The binder covers a largely helical surface, rich in acidic side chains with hydrophobic ones among them, and reaches onto an adjoining loop. The target is an MTTase N-terminal domain-containing protein from a Gemmatimonadota bacterium, possibly just one domain of it, and the binder is a nanobody. Nothing here is measured in a laboratory: all structures and effects on binding are computed predictions.

Target sequence: MRPDVMRDVAVVQYEFEAVGAPDGPHIALVTLGCDKNTVDSERILASSVGHGARVSSDVRRADVLIVNTCGFIQDAKEQSIETILDACDLKARGQLSAVVAVGCLVQRYKTELEHEIPEVDFLHGID

Starting nanobody: EVQLVESGGGLVQAGGSLRLSCVASGITSKRPMLAWYRQPPGNERDWVATIVRDKPYYADSVKGRFTVSRDNAKNTLYLQMNSLEPEDTATYYCWDFINDIWGQGTLVTVSS

Predicted starting complex, target first:
Amino acid sequence: MRPDVMRDVAVVQYEFEAVGAPDGPHIALVTLGCDKNTVDSERILASSVGHGARVSSDVRRADVLIVNTCGFIQDAKEQSIETILDACDLKARGQLSAVVAVGCLVQRYKTELEHEIPEVDFLHGID
Amino acid sequence: EVQLVESGGGLVQAGGSLRLSCVASGITSKRPMLAWYRQPPGNERDWVATIVRDKPYYADSVKGRFTVSRDNAKNTLYLQMNSLEPEDTATYYCWDFINDIWGQGTLVTVSS
Repeated sequence: MRPDVMRDVAVVQYEFEAVGAPDGPHIALVTLGCDKNTVDSERILASSVGHGARVSSDVRRADVLIVNTCGFIQDAKEQSIETILDACDLKARGQLSAVVAVGCLVQRYKTELEHEIPEVDFLHGID
Repeated sequence: EVQLVESGGGLVQAGGSLRLSCVASGITSKRPMLAWYRQPPGNERDWVATIVRDKPYYADSVKGRFTVSRDNAKNTLYLQMNSLEPEDTATYYCWDFINDIWGQGTLVTVSS
């Protein structure tokens, strides 16, 4: 049996205790790229908690994974796409119920991502 | 350097079939992201088909008539086109999403 594919992904993420509704959907948030994405991730966290989610840094226990993408440079684009594909693998195995991609890669390439990775459940650009 | 070469286009009567190939070289990505697009004369490029982890996806206009497949040993993406219609007339392109590289295209003309 293959190990959890998310263990092979280089993810820059702050560890934090779960916040929000204890019986809500458990959302993990992965932030890629630059310091600006960290600020955007704090907004996403607050909005998710405000809508009844339990949010943490623990991908392994999550029902939903939100990937806050970066497409500013080629290496960040590739890392973001690989992270989304890894999340979709977890969904295909039944570990995740949903995969959400947000951020500047999505802002720039929403239509292409809808076509190229149609397994992503929700795509939202910046703002 | 990534290069994509499409082939297999030509002139075919309506109802006919063609098989297109896209041969990729210079790919260094862990999981290459290749898809088929087409550009009808005088129009913008439209998405046609993608294969993701062996699952194919199609534009509504080609679903049931076109089949996308992949041969990883040959780094080749295929598009089998059946029941061709004049509206399928276009230059067909392969696109590497990660590297933002297009092939030169292969022309498909479907006559009435």

Residues are numbered sequentially along each chain, without an antibody numbering scheme. Swaps are always in the binder. Each mutant is built from and compared with the current lead, which is initially the starting nanobody.

## R53Y and Y57V

What happens when CDR2 takes both R53Y and Y57V? Predicted binding is weaker. The binder's Arg53 forms salt bridges with target Asp89 and Glu119 and lies against Cys88, while its Tyr57 rests on target Pro118. The mutant cannot be placed reliably. Losing a positive charge beside acids and shrinking the ring over proline could both contribute.

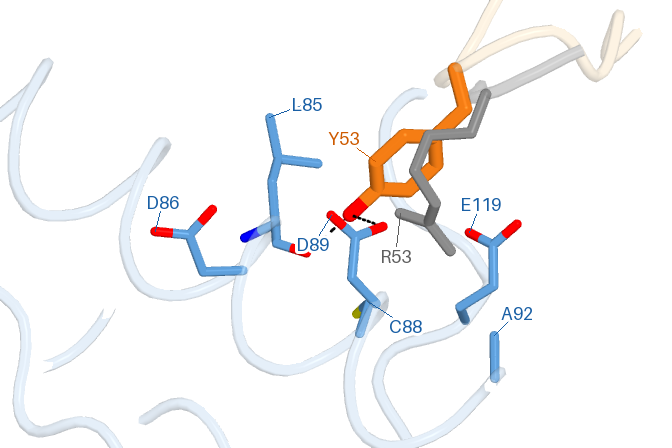
R53Y near target Cys88, Asp89 and Glu119, with the old side chain gray, the new one orange and target residues blue. Only one of the repeated predictions is pictured each time, with dashes for its possible hydrogen bonds; the description keeps to bonds found in a majority of the models.

## S29D and T50N

How does S29D in CDR1 fare alongside T50N in CDR2? The modelled interface improves, and this becomes the current lead. Binder Thr50 only grazes target His115 and Glu116, whereas Asn50 packs against Glu116 and hydrogen-bonds to its backbone. Ser29 brushes target Glu78, and Asp29 makes no lasting contact. The longer reach of the amide is a plausible explanation, though the swaps are not tested separately.

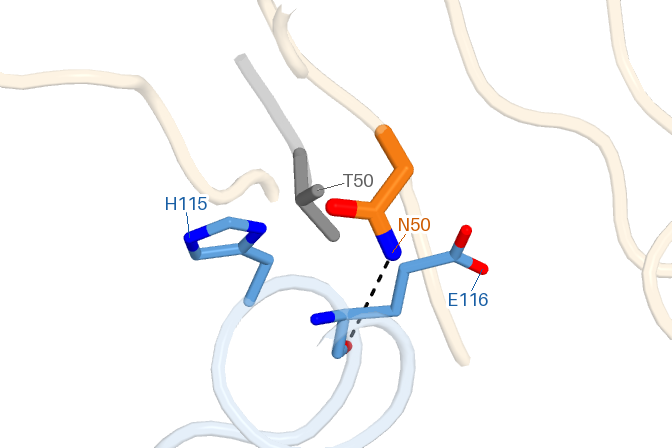
T50N beside target His115 and Glu116.

## I98W

What does I98W do in CDR3? It is predicted to diminish binding sharply. Binder Ile98 sits against Glu78 and Ile81 on a target helix, and with tryptophan there is no dependable binding pose. The broad indole may be too bulky for this spot.

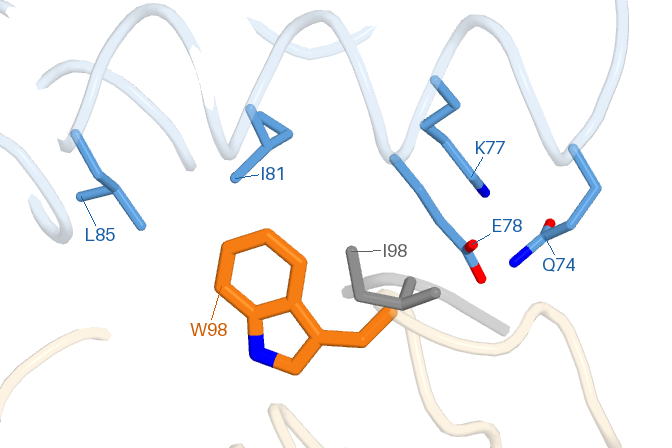
I98W near target Gln74, Lys77, Glu78 and Ile81.

## N50H and Y57F

What follows from pairing N50H with Y57F in CDR2? The calculation strongly disfavors the pair. In the current lead, Asn50 hydrogen-bonds to the backbone of target Glu116, and Tyr57 both covers Pro118 and hydrogen-bonds to Glu119. The mutant's position is uncertain. Both swaps alter hydrogen-bonding groups, so either could be responsible.

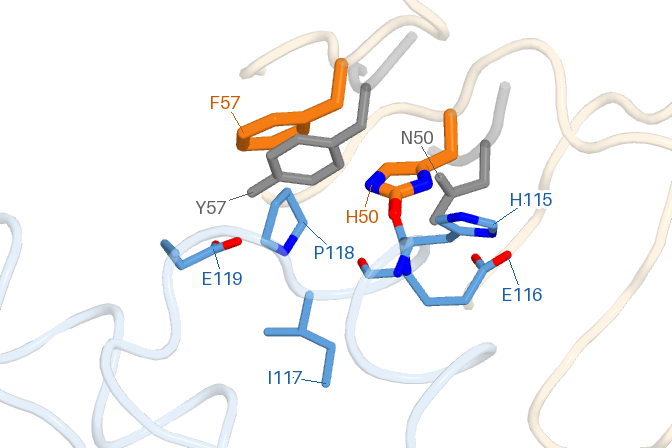
N50H and Y57F beside the target stretch from His115 to Glu119.

## I98L

Does moving a branch, as I98L does in CDR3, matter? Predicted binding weakens. Leu98 keeps the contact with target Glu78 but loses Ile81, which binder Met33 now touches. Binder Arg31 also loses its salt bridge to target Glu82. The two isomers are similarly hydrophobic, which suggests that shape counts here.

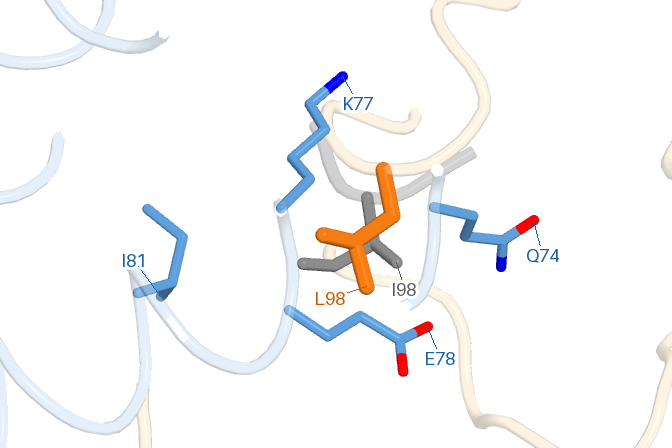
I98L beside target Glu78 and Ile81.

## R53H and N99L

What comes of R53H in CDR2 with N99L in CDR3? The modelled interface deteriorates greatly, with no reliable pose. In the current lead, Arg53 lies over target Leu85 and forms salt bridges with Glu82, Asp86 and Asp89, while Asn99 hardly reaches target Gln74. Histidine, shorter and mostly neutral, is the likelier culprit, but a role for Leu99 cannot be excluded.

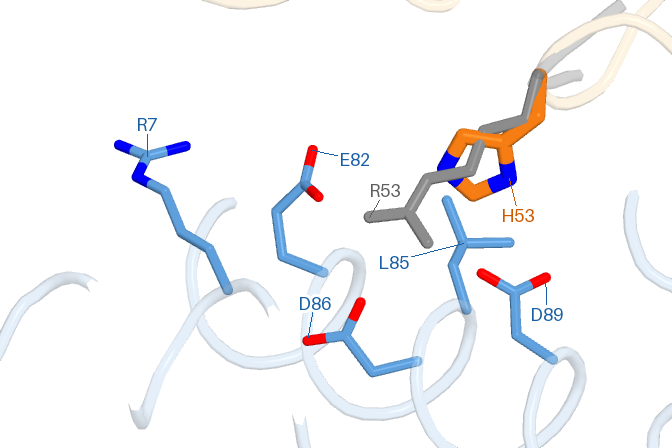
R53H, laid onto the earlier design's pose, near target Glu82, Leu85, Asp86 and Asp89.

## Y57F

What is the effect of Y57F alone in CDR2? Predicted binding is much weaker, and the mutant finds no convincing placement. Phenylalanine keeps the ring that covers target Pro118 but lacks the hydroxyl, so the hydrogen bond to Glu119 appears important. This swap could by itself account for the result of N50H with Y57F.

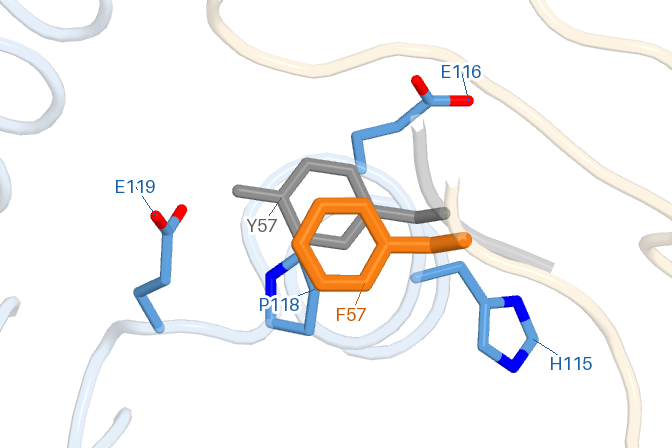
Y57F near target Pro118 and Glu119.

## F97Y

How is the added hydroxyl of F97Y received in CDR3? The swap is heavily disfavored by the calculation. Binder Phe97 nestles among target Lys77, Ile81, Tyr109, Glu112 and Leu113, with a backbone hydrogen bond to Lys77. Tyrosine yields no trustworthy pose, perhaps because this largely hydrophobic pocket offers its hydroxyl neither room nor a partner.

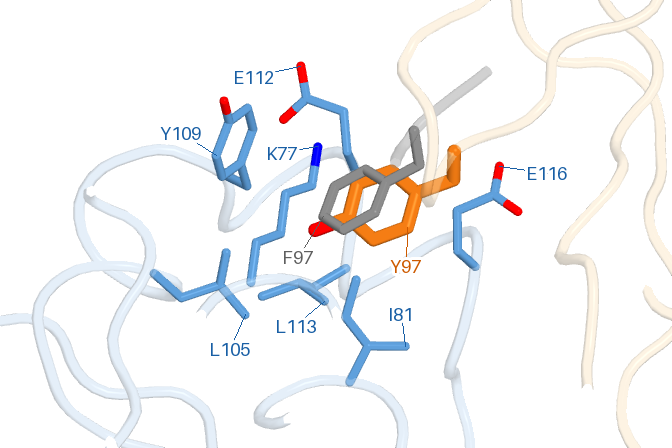
F97Y among target Lys77, Ile81, Tyr109 and Leu113.

## K55N and Y57W

Where do K55N and Y57W, both in CDR2, leave the design? Together they are predicted to diminish binding severely. Target Glu119 receives a salt bridge from binder Lys55 and a hydrogen bond from Tyr57. The mutant removes both the charge and the hydroxyl, which may explain why it cannot be positioned with confidence.

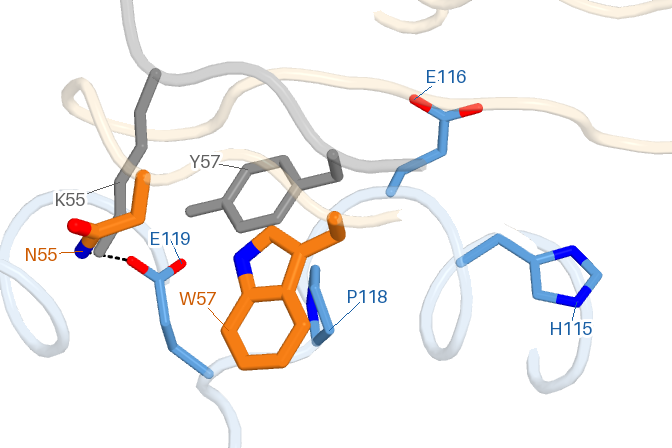
K55N and Y57W near target Pro118 and Glu119.

## Y57I and I98F

What if Y57I in CDR2 accompanies I98F in CDR3? The modelled interface deteriorates markedly, leaving the pose unresolved. Isoleucine cannot reproduce the hydrogen bond from Tyr57 to target Glu119, and phenylalanine brings a ring to the spot where Ile98 meets target Glu78 and Ile81. Earlier mutants make both swaps suspect.

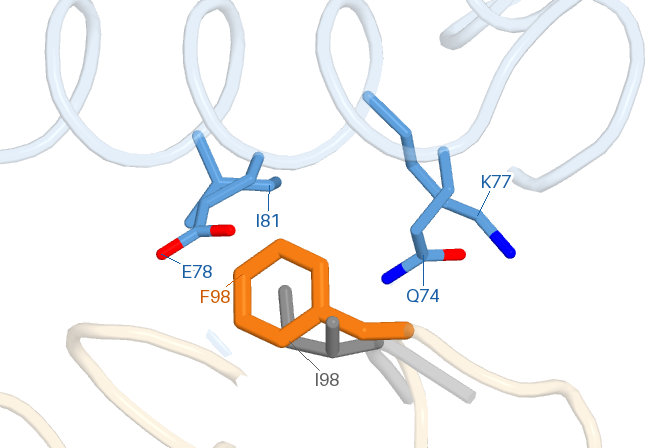
I98F beside target Glu78 and Ile81.

## R53P

How does CDR2 respond to R53P? Predicted binding drops steeply, and no credible pose emerges. Proline cannot supply the salt bridges from Arg53 to target Glu82, Asp86 and Asp89. Charge loss is common to every replacement tried here, although proline may also distort the loop.

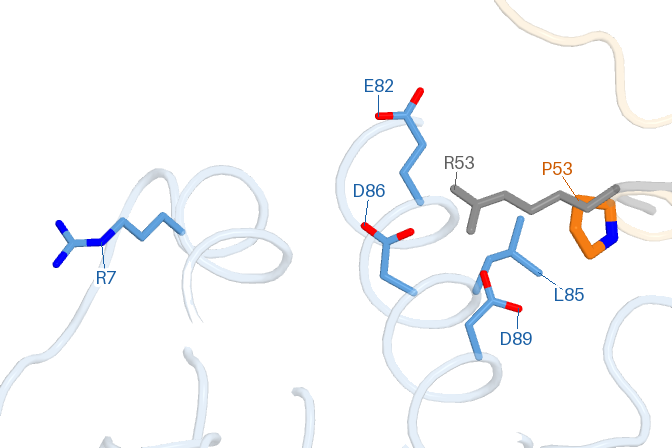
R53P near target Glu82, Leu85, Asp86 and Asp89.

## A35P and F97Y

What does A35P at the end of CDR1 do together with F97Y in CDR3? The combination is strongly disfavored by the calculation and has no settled pose. Binder Ala35 touches target Glu116, and Phe97 fills the pocket by Ile81 and Leu113. Proline could disturb the binder's strand, but F97Y alone already carries a heavy predicted penalty.

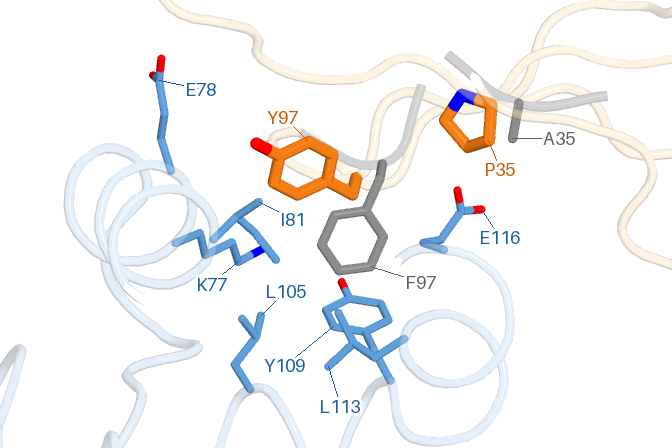
A35P and F97Y with target Ile81, Tyr109, Leu113 and Glu116.

## I98S

What happens with a small polar residue in CDR3, as in I98S? The swap is predicted to diminish binding. Ser98 makes a backbone hydrogen bond to target Gln74 but gives up the packing against Glu78 and Ile81. Alongside the leucine and aromatic mutants, this suggests that isoleucine has the size and branching this helix suits.

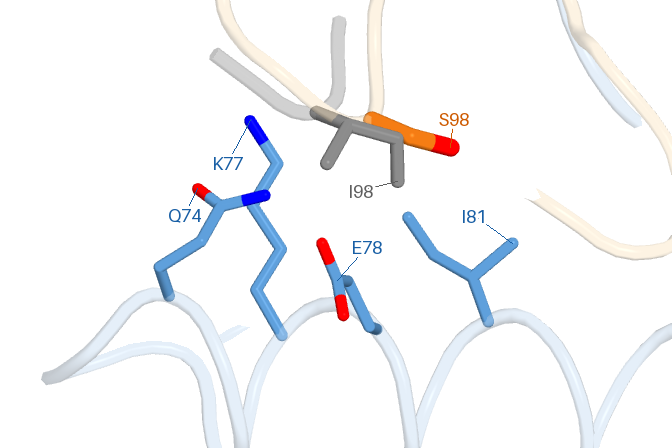
I98S near target Gln74, Glu78 and Ile81.

## R31K

Does the conservative CDR1 swap R31K make a difference? It is predicted to boost binding, and the mutant becomes the current lead. Arg31 has a salt bridge to target Glu82, whereas Lys31 merely skims Glu78. Meanwhile, binder Lys30 gains contacts with target Gln74 and Asp75. The loop may settle better as a whole, since the contacts at position 31 do not explain the gain.

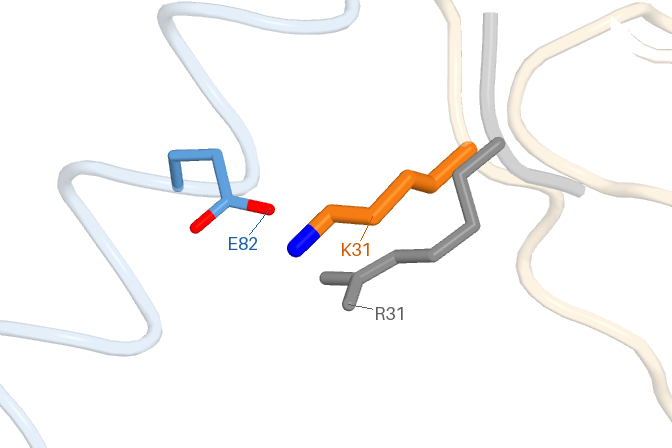
R31K beside target Glu82.

## Y57K

What does a positive charge do in CDR2, through Y57K? Predicted binding is far weaker. Lys57 still touches target Pro118 and replaces the hydrogen bond to Glu119 with a salt bridge. However, binder Lys55 loses its own bridge to Glu119, and Ala35 and framework Tyr37 lose contact with target Glu116, although Met33 and Asn50 gain contacts there. The new charge may simply displace an existing partner.

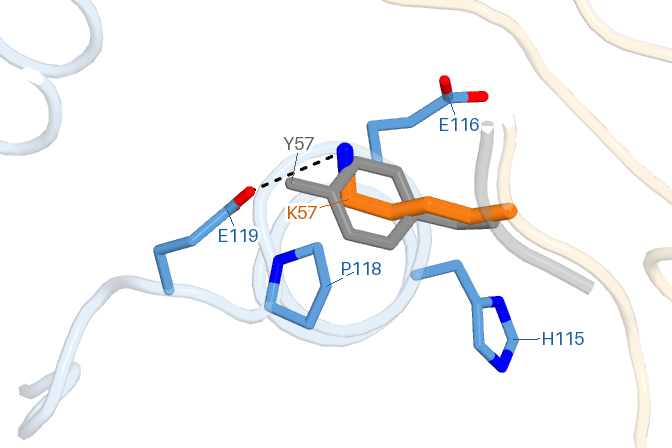
Y57K near target Glu116, Pro118 and Glu119.

## V52H and F97L

How does V52H in CDR2 combine with F97L in CDR3? Predicted binding is stronger, making this the current lead. His52 keeps valine's contact with target Leu85 and adds hydrogen bonds to Glu119 and the Glu116 backbone. Binder Lys55 switches from target Glu119 to Asp89.

Leu97 touches less of the target than Phe97, yet retains Ile81, Tyr109, Leu113 and the backbone hydrogen bond to Lys77. Histidine's new bonds may drive the gain, but neither swap is tested alone.

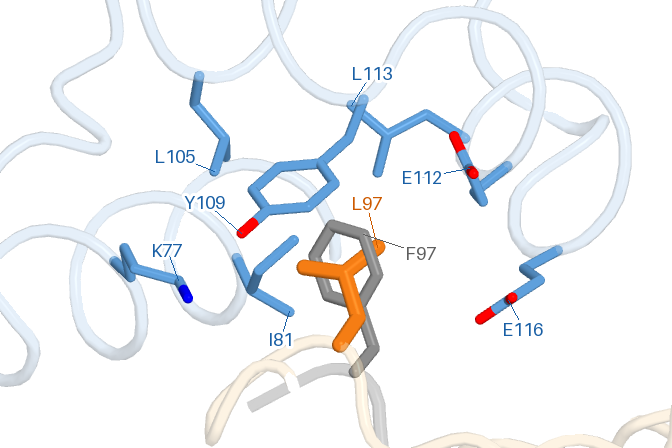
F97L among target Lys77, Ile81, Tyr109 and Leu113.

## T28S and Y57K

What does Y57K in CDR2 do in this background, joined by T28S in CDR1? Predicted binding is essentially unchanged, so the current lead stays. Neither residue at position 28 holds a steady target contact. Lys57 again rests on target Pro118 and forms a salt bridge with Glu119. With binder Lys55 already turned toward Asp89, the lysines may no longer compete, though T28S could also play a part.

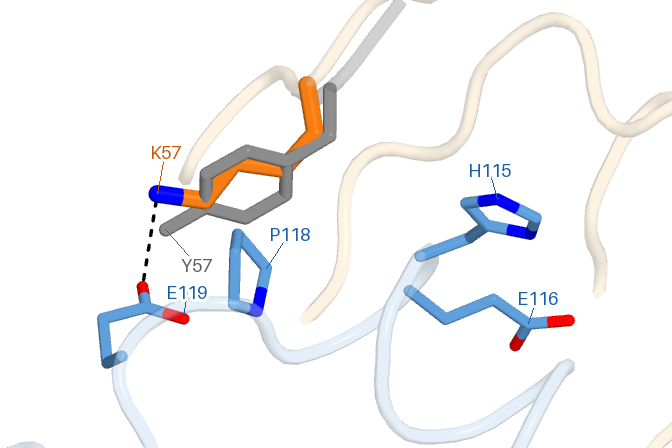
Y57K beside target Pro118 and Glu119.

## M33R and H52T

What results from M33R in CDR1 plus H52T in CDR2? The modelled interface deteriorates. Arg33 trades methionine's contact with target Ile117 for packing on Ile81 and a salt bridge to Glu82. Thr52 keeps the hydrogen bond to the Glu116 backbone but loses Leu85 and Glu119. Binder Lys55 also parts from target Asp89, and Leu97 from Leu113. The new salt bridge apparently cannot offset these losses.

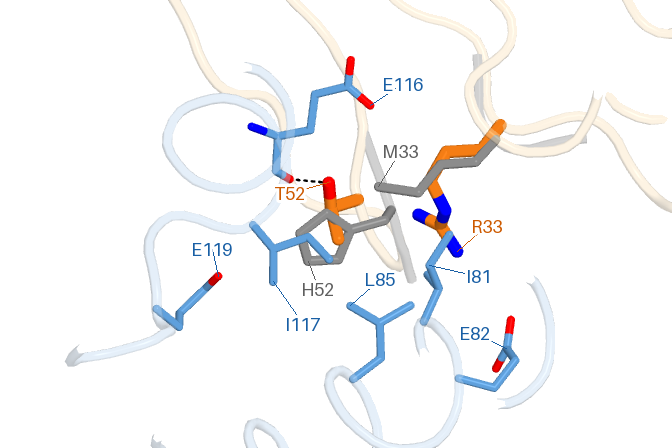
M33R and H52T near target Ile81, Glu82, Leu85, Ile117 and Glu119.

## What the target asks of a binder

The best design carries S29D, R31K, T50N, V52H and F97L. Its interface is modelled with confidence, and its predicted binding is far stronger than that of the starting nanobody.

Final nanobody: EVQLVESGGGLVQAGGSLRLSCVASGITDKKPMLAWYRQPPGNERDWVANIHRDKPYYADSVKGRFTVSRDNAKNTLYLQMNSLEPEDTATYYCWDLINDIWGQGTLVTVSS

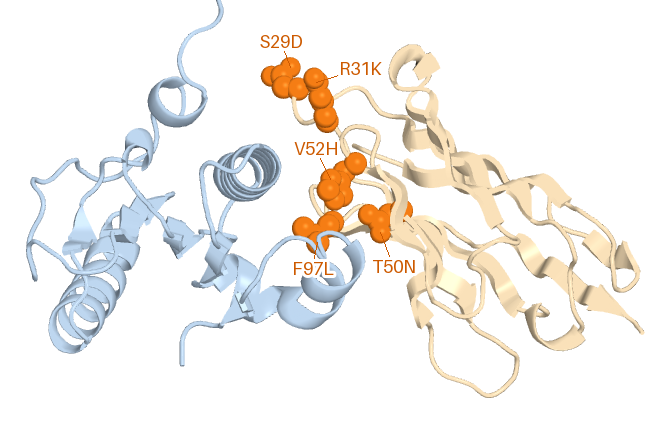
The final complex, with the target pale blue, the binder pale orange and side chains that differ from the start as orange spheres.

The predictions favor positive charge along the target's acidic helix: binder Arg53 facing Glu82, Asp86 and Asp89, supported by Lys55 at Asp89 and Lys30 at Asp75. Lysine is preferred over arginine at binder position 31.

Around target Glu116 to Glu119, they favor hydrogen-bonding side chains, with binder Asn50 and His52 reaching the Glu116 backbone and Tyr57 covering Pro118 while bonding to Glu119. Lysine at 57 is tolerated in only one of the backgrounds tested.

The patch formed by target Ile81, Tyr109 and Leu113 suits well-fitted hydrophobic residues: leucine or phenylalanine at binder position 97, with isoleucine at 98.

The calculations argue against removing Arg53, a purely hydrophobic residue at 57, tyrosine at 97, and aromatic, leucine or serine replacements at 98. They also warn against adding salt bridges for their own sake, since a new one can come at the cost of neighboring contacts.